The target was a bacterial sulfurtransferase.

Target sequence: MRLRYWLLVALSCWTLSLSADELGLTPAETAALLQQQGEQMLFVDVRDPVEIMFVGTPLGIDANIPFMTVDRHDFDADNNRFRLHQNPEFAAQVAAALEAKGLDSDALVVTMCRSGSERGEPSARYLLEQGFSNVRFVIKGFQGDARKDGPQQGLRTLNGWQNEGQPWQPRIDPQTIYRP

Starting minibinder: QDEDEDEEFYELLIQLAQAVNAGDKAAIRAILKEVDDAGFPNMKFYRQLFEDYIQNGDQELFRQKSGNFFFPD

In silico complex, binder last:
């Protein structure tokens, strides 16, 4: 009995590490899930709506619900960008989008940002902490990694939804765009 | 830096992005002049993005570069 409990605890710790690695979905895996079970899941673009205006959006999102929003009153001159802060309504807005589809917090939610690292994975982990039981994020997001050097330095031409050939459009979608 | 000036600059950047989406190079030039007349000191960084579009008309290149202005990864 005690040895079995110790092994279960060790397995739980090991699976928690693997669960962190398992939160990611490739763009192709996400697109396949949308085709197979799109009515039973929520695909959320967690980027700022102004970002979508500049760069476009994947086809098949259910909602644009930003994890962080631009503060138009606070320009950071040192970094040449407006500061961002977390959307305090994020979890409630995801719950409302699920409810509008007749789904609950046990349904699959997939979040996507620009490259997966600063908003995609963190928004998925945040939703898990808030009691959503089945949350994933898109590996490398919409635009993917920027090239580090060479003549295309700073261009996002390597990976992510666009570069991996998944369907997208260059304009906002009036039906899904975030309206604060 | 004044919060009202930051909001004014933000709105001009949005108008510039909308003009790129419309392919309206004349509007881009007019708005860039308005930005210059207002004296926003960090516009030099953003200006090159819009000037490149005026010269090349490449909306896809604009979309690839512009995310770097506002947004984290």
């Amino acid at each position: 009995m005690r040895l079995r409990y110790w092994l279960l605890v060790a397995l739980s710790c090991w699976t928690l590490s693997l669960s962190a690695d398992e939160l990611g979905l490739t763009p192709a895996e996400t697109a396949a899930l949308l085709q197979q079970q799109g009515e039973q899941m929520l695909f959320v673009d967690v980027r700022d709506p102004v970002e979508i205006m500049f760069v476009g959006t994947p086809l098949g999102i259910d909602a644009n619900i930003p994890f962080m929003t631009v503060d138009r009153h606070d320009f950071d001159a040192d970094n040449n960008r407006f500061r961002l802060h977390q959307n305090p309504e994020f979890a409630a807005q995801v719950a409302a989008a699920l409810e509008a589809k007749g789904l609950d917090s046990d349904a699959l939610v997939v979040t996507m940002c620009r490259s997966g690292s600063e908003r995609g994975e963190p928004s998925a982990r945040y939703l898990l902490e808030q009691g959503f039981s089945n949350v994933r994020f898109v590996i490398k997001g919409f635009q993917g990694d920027a090239r580090k050097d060479g003549p295309q330095q700073g261009l996002r031409t390597l990976n992510g939804w666009q570069n991996e050939g998944q369907p997208w459009q260059p304009r906002i979608d009036p039906q899904t765009i975030y309206r604060p | 830096q004044d919060e009202d000036e930051d909001e004014e600059f933000y709105e001009l950047l949005i108008q510039l992005a909308q003009a790129v989406n419309a392919g309206d190079k004349a509007a881009i030039r007019a708005i860039l002049k308005e930005v210059d007349d207002a004296g926003f000191p960090n516009m030099k960084f953003y200006r090159q993005l819009f000037e490149d579009y005026i010269q090349n008309g490449d909306q896809e290149l604009f979309r690839q570069k512009s995310g770097n202005f506002f947004f984290p990864d």

Every structure and effect on binding described here was computed, not measured.

The E3T variant of the binder was predicted to keep its affinity. In the binder's first helix, Glu3 had rested against the target's His73, and threonine did the same, suggesting that this contact needed no negative charge. The starting design remained the template, the best design so far, on which each new candidate was built.

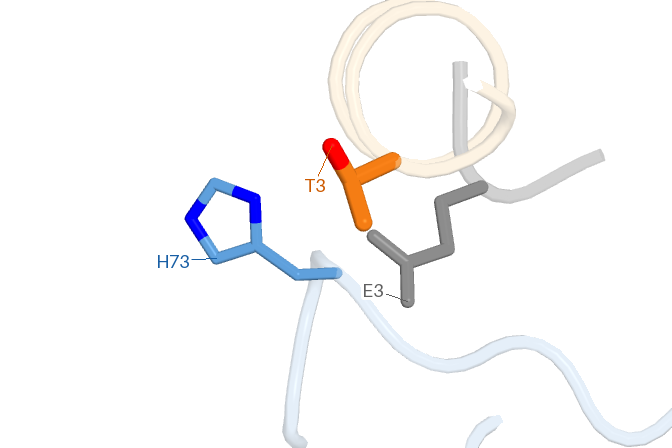
E3T beside the target's His73, with the old side chain gray, the new one orange and target residues blue. These views use one predicted model apiece and draw its polar contacts as dashes; the text counts only contacts that most of the models share.

With E7L, predicted affinity diminished relative to the template. The binder's Glu7 had touched the target's Arg72 and His73 and shared a backbone-to-backbone hydrogen bond with Arg72. Leucine kept only the packing on Arg72, and the binder's neighboring Asp6 lost its hydrogen bond to the target's Phe75. Since leucine has the same backbone groups, the swap probably shifted how the helix sat. It was discarded.

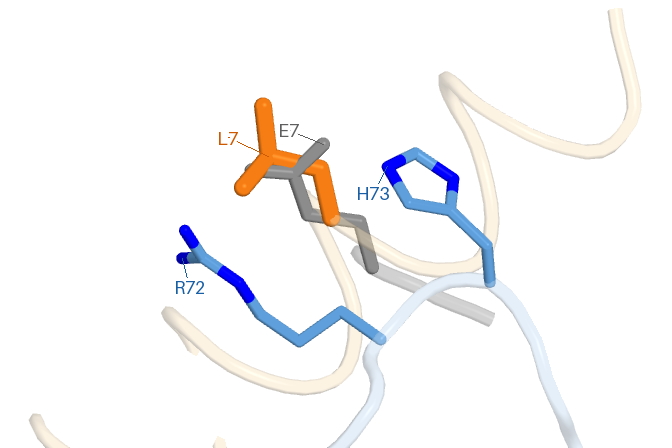
E7L with the target's Arg72 and His73.

For E3G, the model showed no real effect on binding. Without a side chain, binder position 3 only grazed the target's Arg72 and His73, so Glu3's packing appeared dispensable. The template stood.

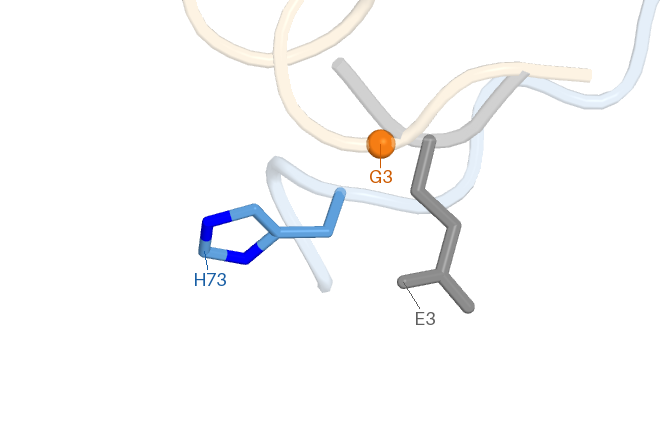
E3G with the target's His73.

Q1N/E60D modified the binder next, and its predicted affinity held steady. Gln1, at the binder's tip, had brushed the target's Phe75, and Glu60, in the fourth helix, had brushed the target's Trp168. Both shorter replacements lost these marginal contacts, and neither was kept.

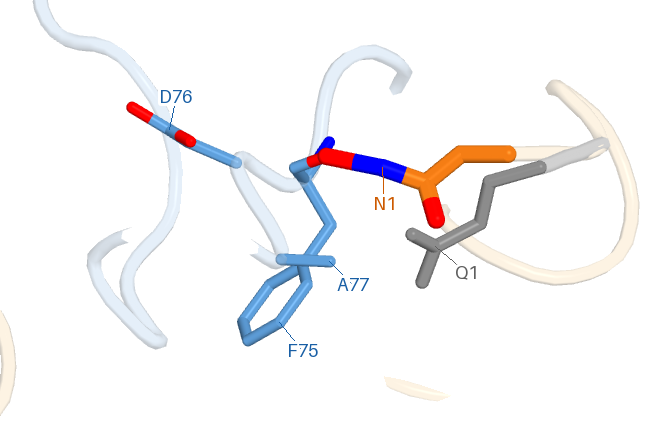
Q1N near the target's Phe75, Asp76 and Ala77.

On this prediction, E11A/F71V would make binding no different. Alanine removed the binder's faint Glu11 contact with the target's Arg72. In the binder's tail, Phe71 had lain against the target's Asp48, Val50, Glu51 and Val70, whereas the smaller valine met Leu84 and Arg119. The binder's Glu5 and Asp6 also gained salt bridges to Arg72, so new contacts may have offset lost ones. The template was unchanged.

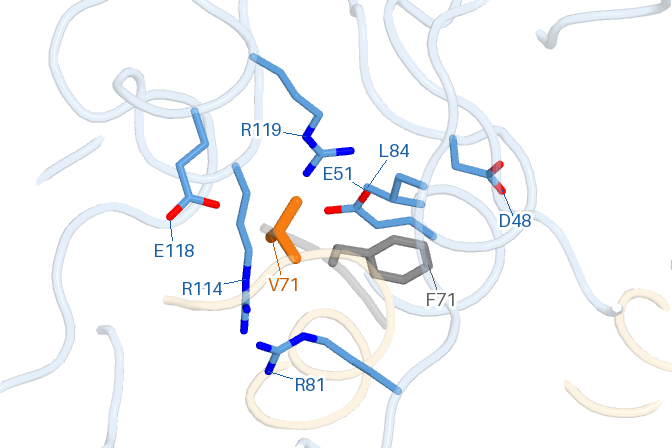
F71V among the target's Asp48, Glu51, Leu84 and Arg119.

The outcome of E3P/D6S was a predicted gain in binding. The binder's Asp6 had hydrogen-bonded to the target's backbone at Phe75, while serine reached it at Arg72, Asp74 and Phe75. A small hydroxyl can both donate and accept hydrogen bonds, which plausibly suited this loop. Pro3 made little contact, though proline can sit well at a helix's start, and the binder's Leu13 now met the target's Phe82. Neither swap was tested alone, and both entered the template.

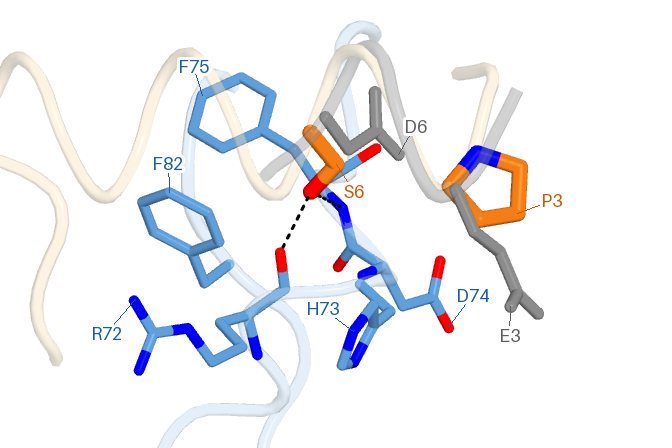
E3P/D6S along the target's Arg72, His73, Asp74 and Phe75.

The F70Y variant was predicted to lose affinity. In this template, Phe70 at the end of the binder's fourth helix lay against the target's Phe75 and Asn80, while tyrosine lay against Phe54 and Phe82. The binder's Asp73 also lost a hydrogen bond to the target's Glu118. The added hydroxyl may have been awkward among nonpolar rings, and phenylalanine stayed.

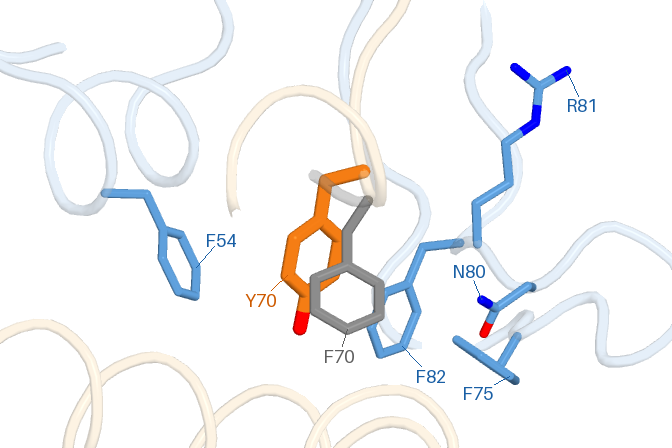
F70Y with the target's Phe54, Phe75, Asn80 and Phe82.

With Q18E/F71Y, the template's predicted affinity was retained. The binder's Glu18 touched the target's Met53 as glutamine had. Its Tyr71 gave up contact with the target's Val70 but added hydrogen bonds to Asp48 and, through its backbone, Arg114. Here a hydroxyl had an acidic partner, yet the pair brought no net benefit and was not adopted.

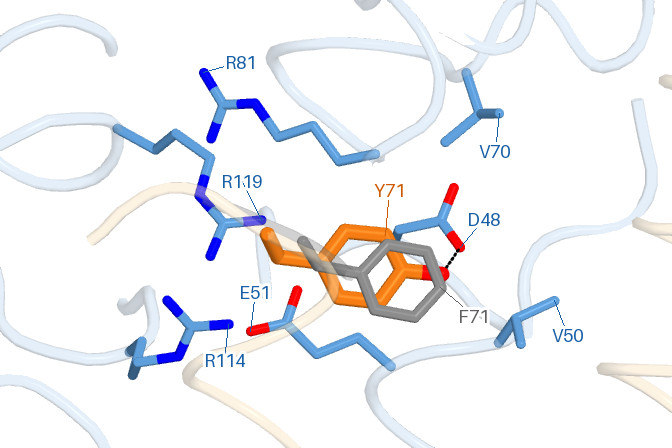
Q18E/F71Y at position 71, with the target's Asp48, Val50, Glu51 and Arg114.

For N21V, no effect on binding was predicted. The binder's Asn21, late in the first helix, had only skimmed the target's Met53 and Pro170 to Ile172, and valine skimmed Met53 alone. The position seemed peripheral, and the template stood.

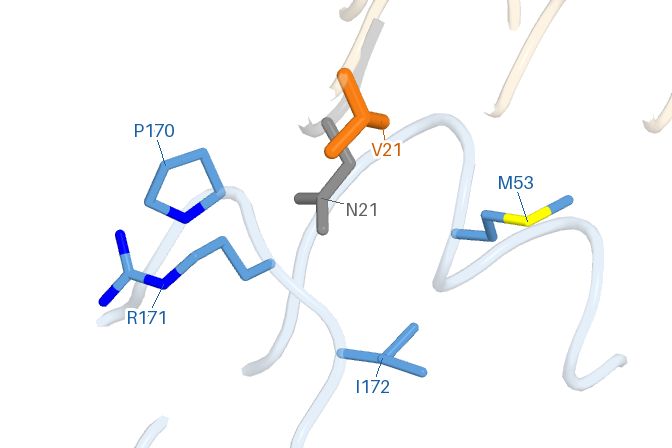
N21V near the target's Met53, Pro170, Arg171 and Ile172.

S6V/F70H was then applied to the binder, and its predicted affinity fell. Valine, lacking a hydroxyl, lost all of Ser6's hydrogen bonds to the target loop and merely leaned on Arg72. The binder's Glu7 lost its hydrogen bonds to that loop too. The more polar His70 left the target's Phe75 and Asn80 for Arg81. Either swap could have been responsible, and both were dropped.

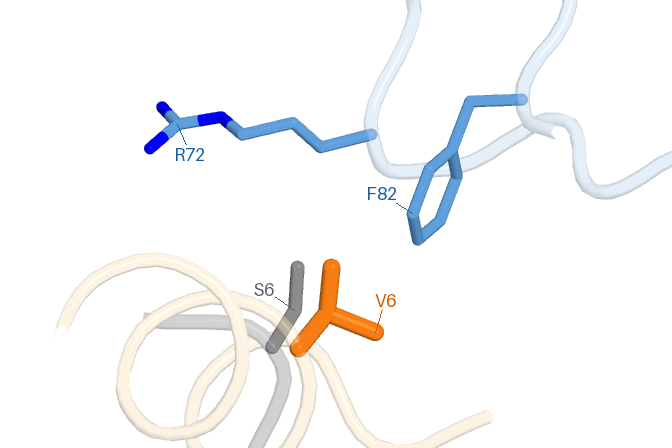
S6V with the target's Arg72 and Phe82, the old binder laid onto the new pose.

On this prediction, F9L/R63E would leave binding about the same. Leucine preserved the contacts of the binder's Phe9 with the target's Phe75 and Phe82, suggesting that an aliphatic side chain could serve. In the fourth helix, Glu63 still lay against the target's Val55 and Trp168 despite the charge reversal, trading contact with Pro170 for a backbone hydrogen bond to Gln143. Neither swap was carried forward.

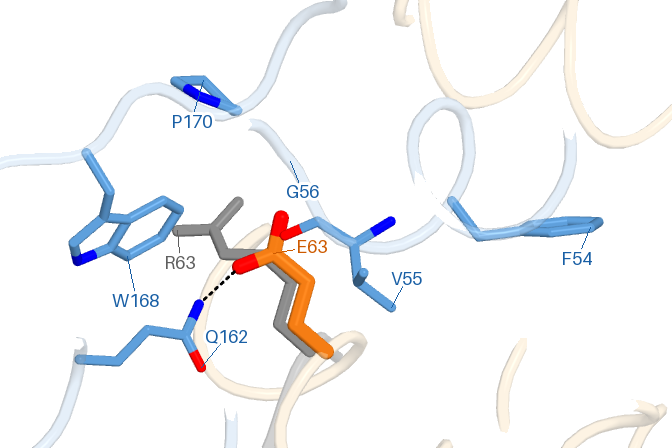
R63E with the target's Val55, Trp168 and Pro170.

The outcome of Q64N was a computed gain in binding. Gln64, in the binder's fourth helix, had made only glancing contact with the target's Leu155, Arg156 and Thr157. Asparagine settled against Leu155 and Arg156 and hydrogen-bonded to the Arg156 backbone. Being one carbon shorter apparently put the amide at a better distance. This swap joined the template.

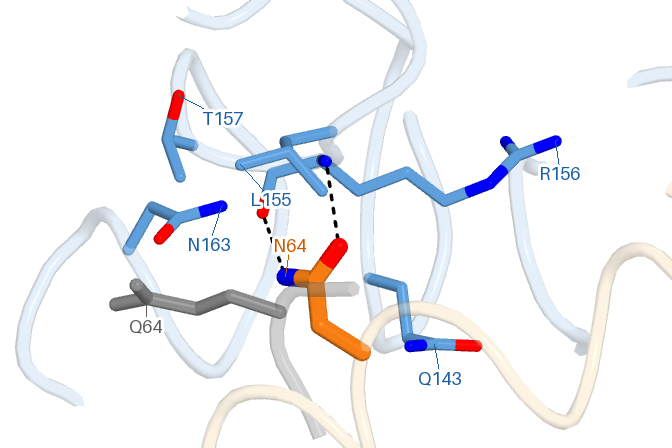
Q64N beside the target's Leu155, Arg156 and Thr157.

The Y10F/A17E variant was predicted to gain affinity. In the binder's first helix, Phe10 kept tyrosine's contacts with the target's Val50, Val70, Arg72 and Phe82, and Glu17 kept alanine's with Met53 and Phe54. The contacts therefore did not explain the gain. Shedding a hydroxyl may have suited the largely nonpolar site, or glutamate's longer side chain may have covered more surface. Both swaps passed into the template.

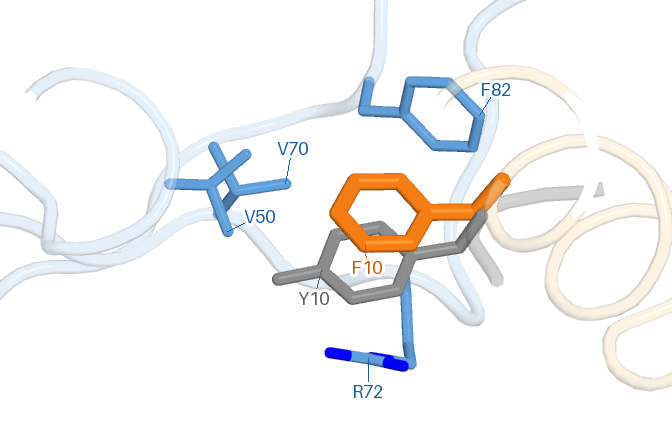
Y10F with the target's Val50, Val70, Arg72 and Phe82.

With Q1R/L13Q, predicted affinity dropped far below the template's. The model could no longer place the binder reliably, so there were no new contacts to read. The binder's Gln1 had been marginal, but its Leu13 had rested on the target's Phe82. A polar amide at that hydrophobic contact was a plausible cause, although the arginine could not be excluded. The candidate was discarded.

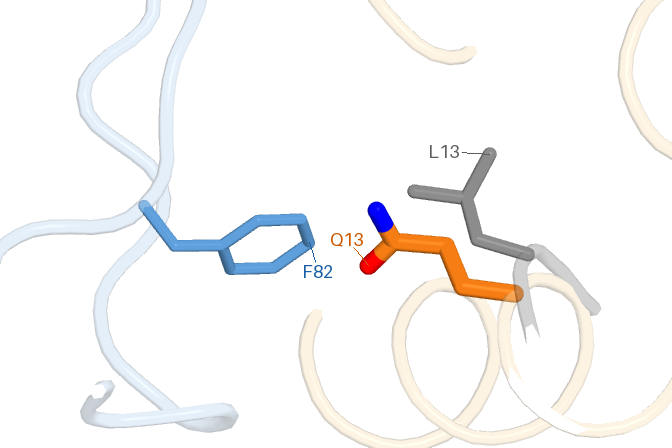
L13Q with the target's Phe82, the variant laid onto the earlier design's pose.

For E17V/Q18D, the predicted effect on binding was unfavorable. The binder's Val17 still touched the target's Met53 and Phe54, and Asp18 only grazed Met53, but the binder's Phe62 lost contact with Phe54. Valine and aspartate both favor helices less than the residues they replaced, which might have disturbed the packing. Neither was kept.

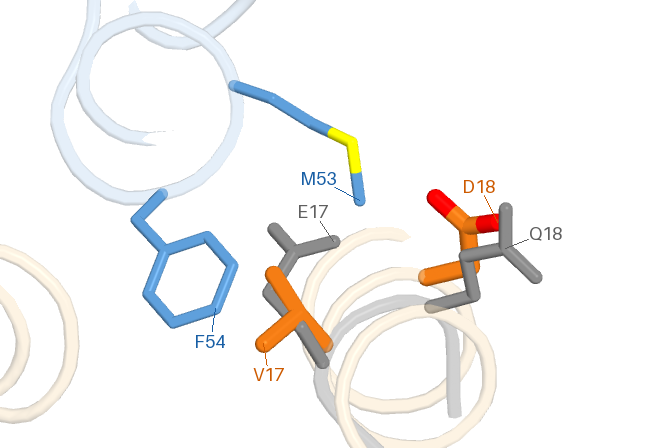
E17V/Q18D with the target's Met53 and Phe54.

When E17I/N64D modified the binder, its predicted affinity fell steeply, and no dependable bound arrangement emerged. The binder's Asn64 had hydrogen-bonded to the target's Arg156 backbone, and aspartate lacks the amide that can donate such a bond. Isoleucine, like valine before it, put a β-branched side chain where Glu17 had met the target's Met53 and Phe54. The two effects could not be separated, and the template stood.

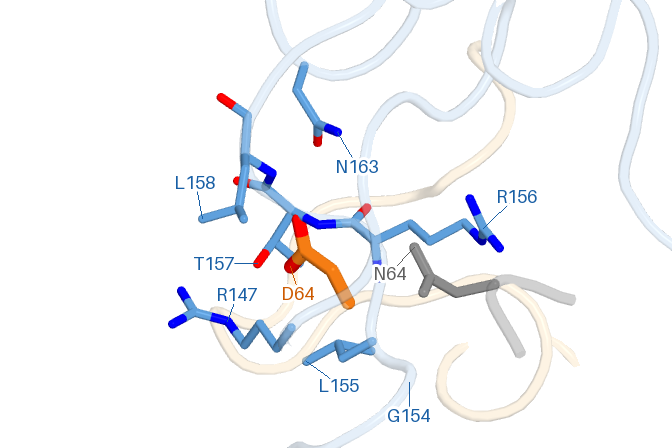
N64D near the target's Leu155, Arg156 and Thr157, the variant laid onto the earlier design's pose.

On this prediction, F10R/L13F would make binding far weaker. The binder's Arg10 lost the packing that Phe10 had made and brought a positive charge close to the target's Arg72. The bulkier Phe13 met the target's Phe54 instead of Phe82, and the binder's Ser6 and Glu7 lost hydrogen bonds to the target loop. Repulsion and crowding could both have displaced the helix, and neither swap was adopted.

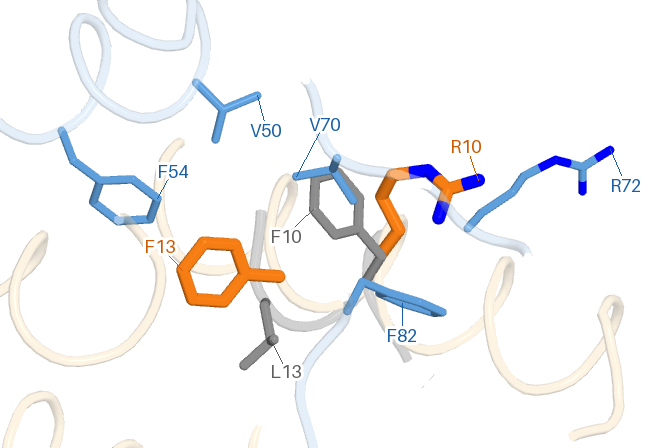
F10R/L13F with the target's Val50, Phe54, Val70, Arg72 and Phe82.

The best design overall carried E3P/D6S/Y10F/A17E/Q64N. It had a confidently modelled interface and was predicted to bind far better than the starting design.

Final sequence: QDPDESEEFFELLIQLEQAVNAGDKAAIRAILKEVDDAGFPNMKFYRQLFEDYIQNGDQELFRNKSGNFFFPD

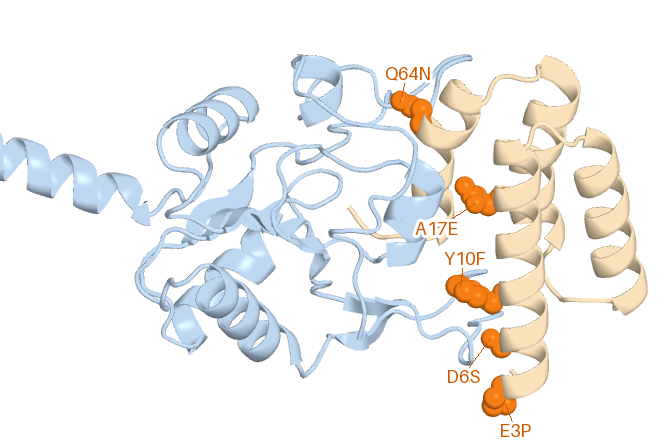
The whole final complex, target pale blue and binder pale orange, with side chains that differ from the start as orange spheres.

Against this target, the predictions favored a binder whose first helix combined backbone hydrogen bonds with hydrophobic packing. A small hydroxyl at position 6 and glutamate at 7 held the target's loop from Arg72 to Phe75. Phenylalanine or leucine at 9, phenylalanine at 10 and leucine at 13 covered the patch around the target's Phe82, while Glu17 lay over Met53 and Phe54. In the fourth helix, the predictions favored a short, neutral amide at 64 for the target's Arg156 backbone and phenylalanine at 70. The binder's Tyr46, Pro72 and Asp73 also made contacts, the last through salt bridges to the target's Arg114 and Arg156, but were never varied. Binder positions 3, 21, 63 and 71 appeared tolerant.

Leucine at binder position 7 and tyrosine at 70 each weakened predicted binding alone. Other choices to avoid were tested only in pairs, so the case against each was less certain: valine at 6, a positive charge at 10, a polar or bulkier residue at 13, β-branching at 17, aspartate at 64 and histidine at 70.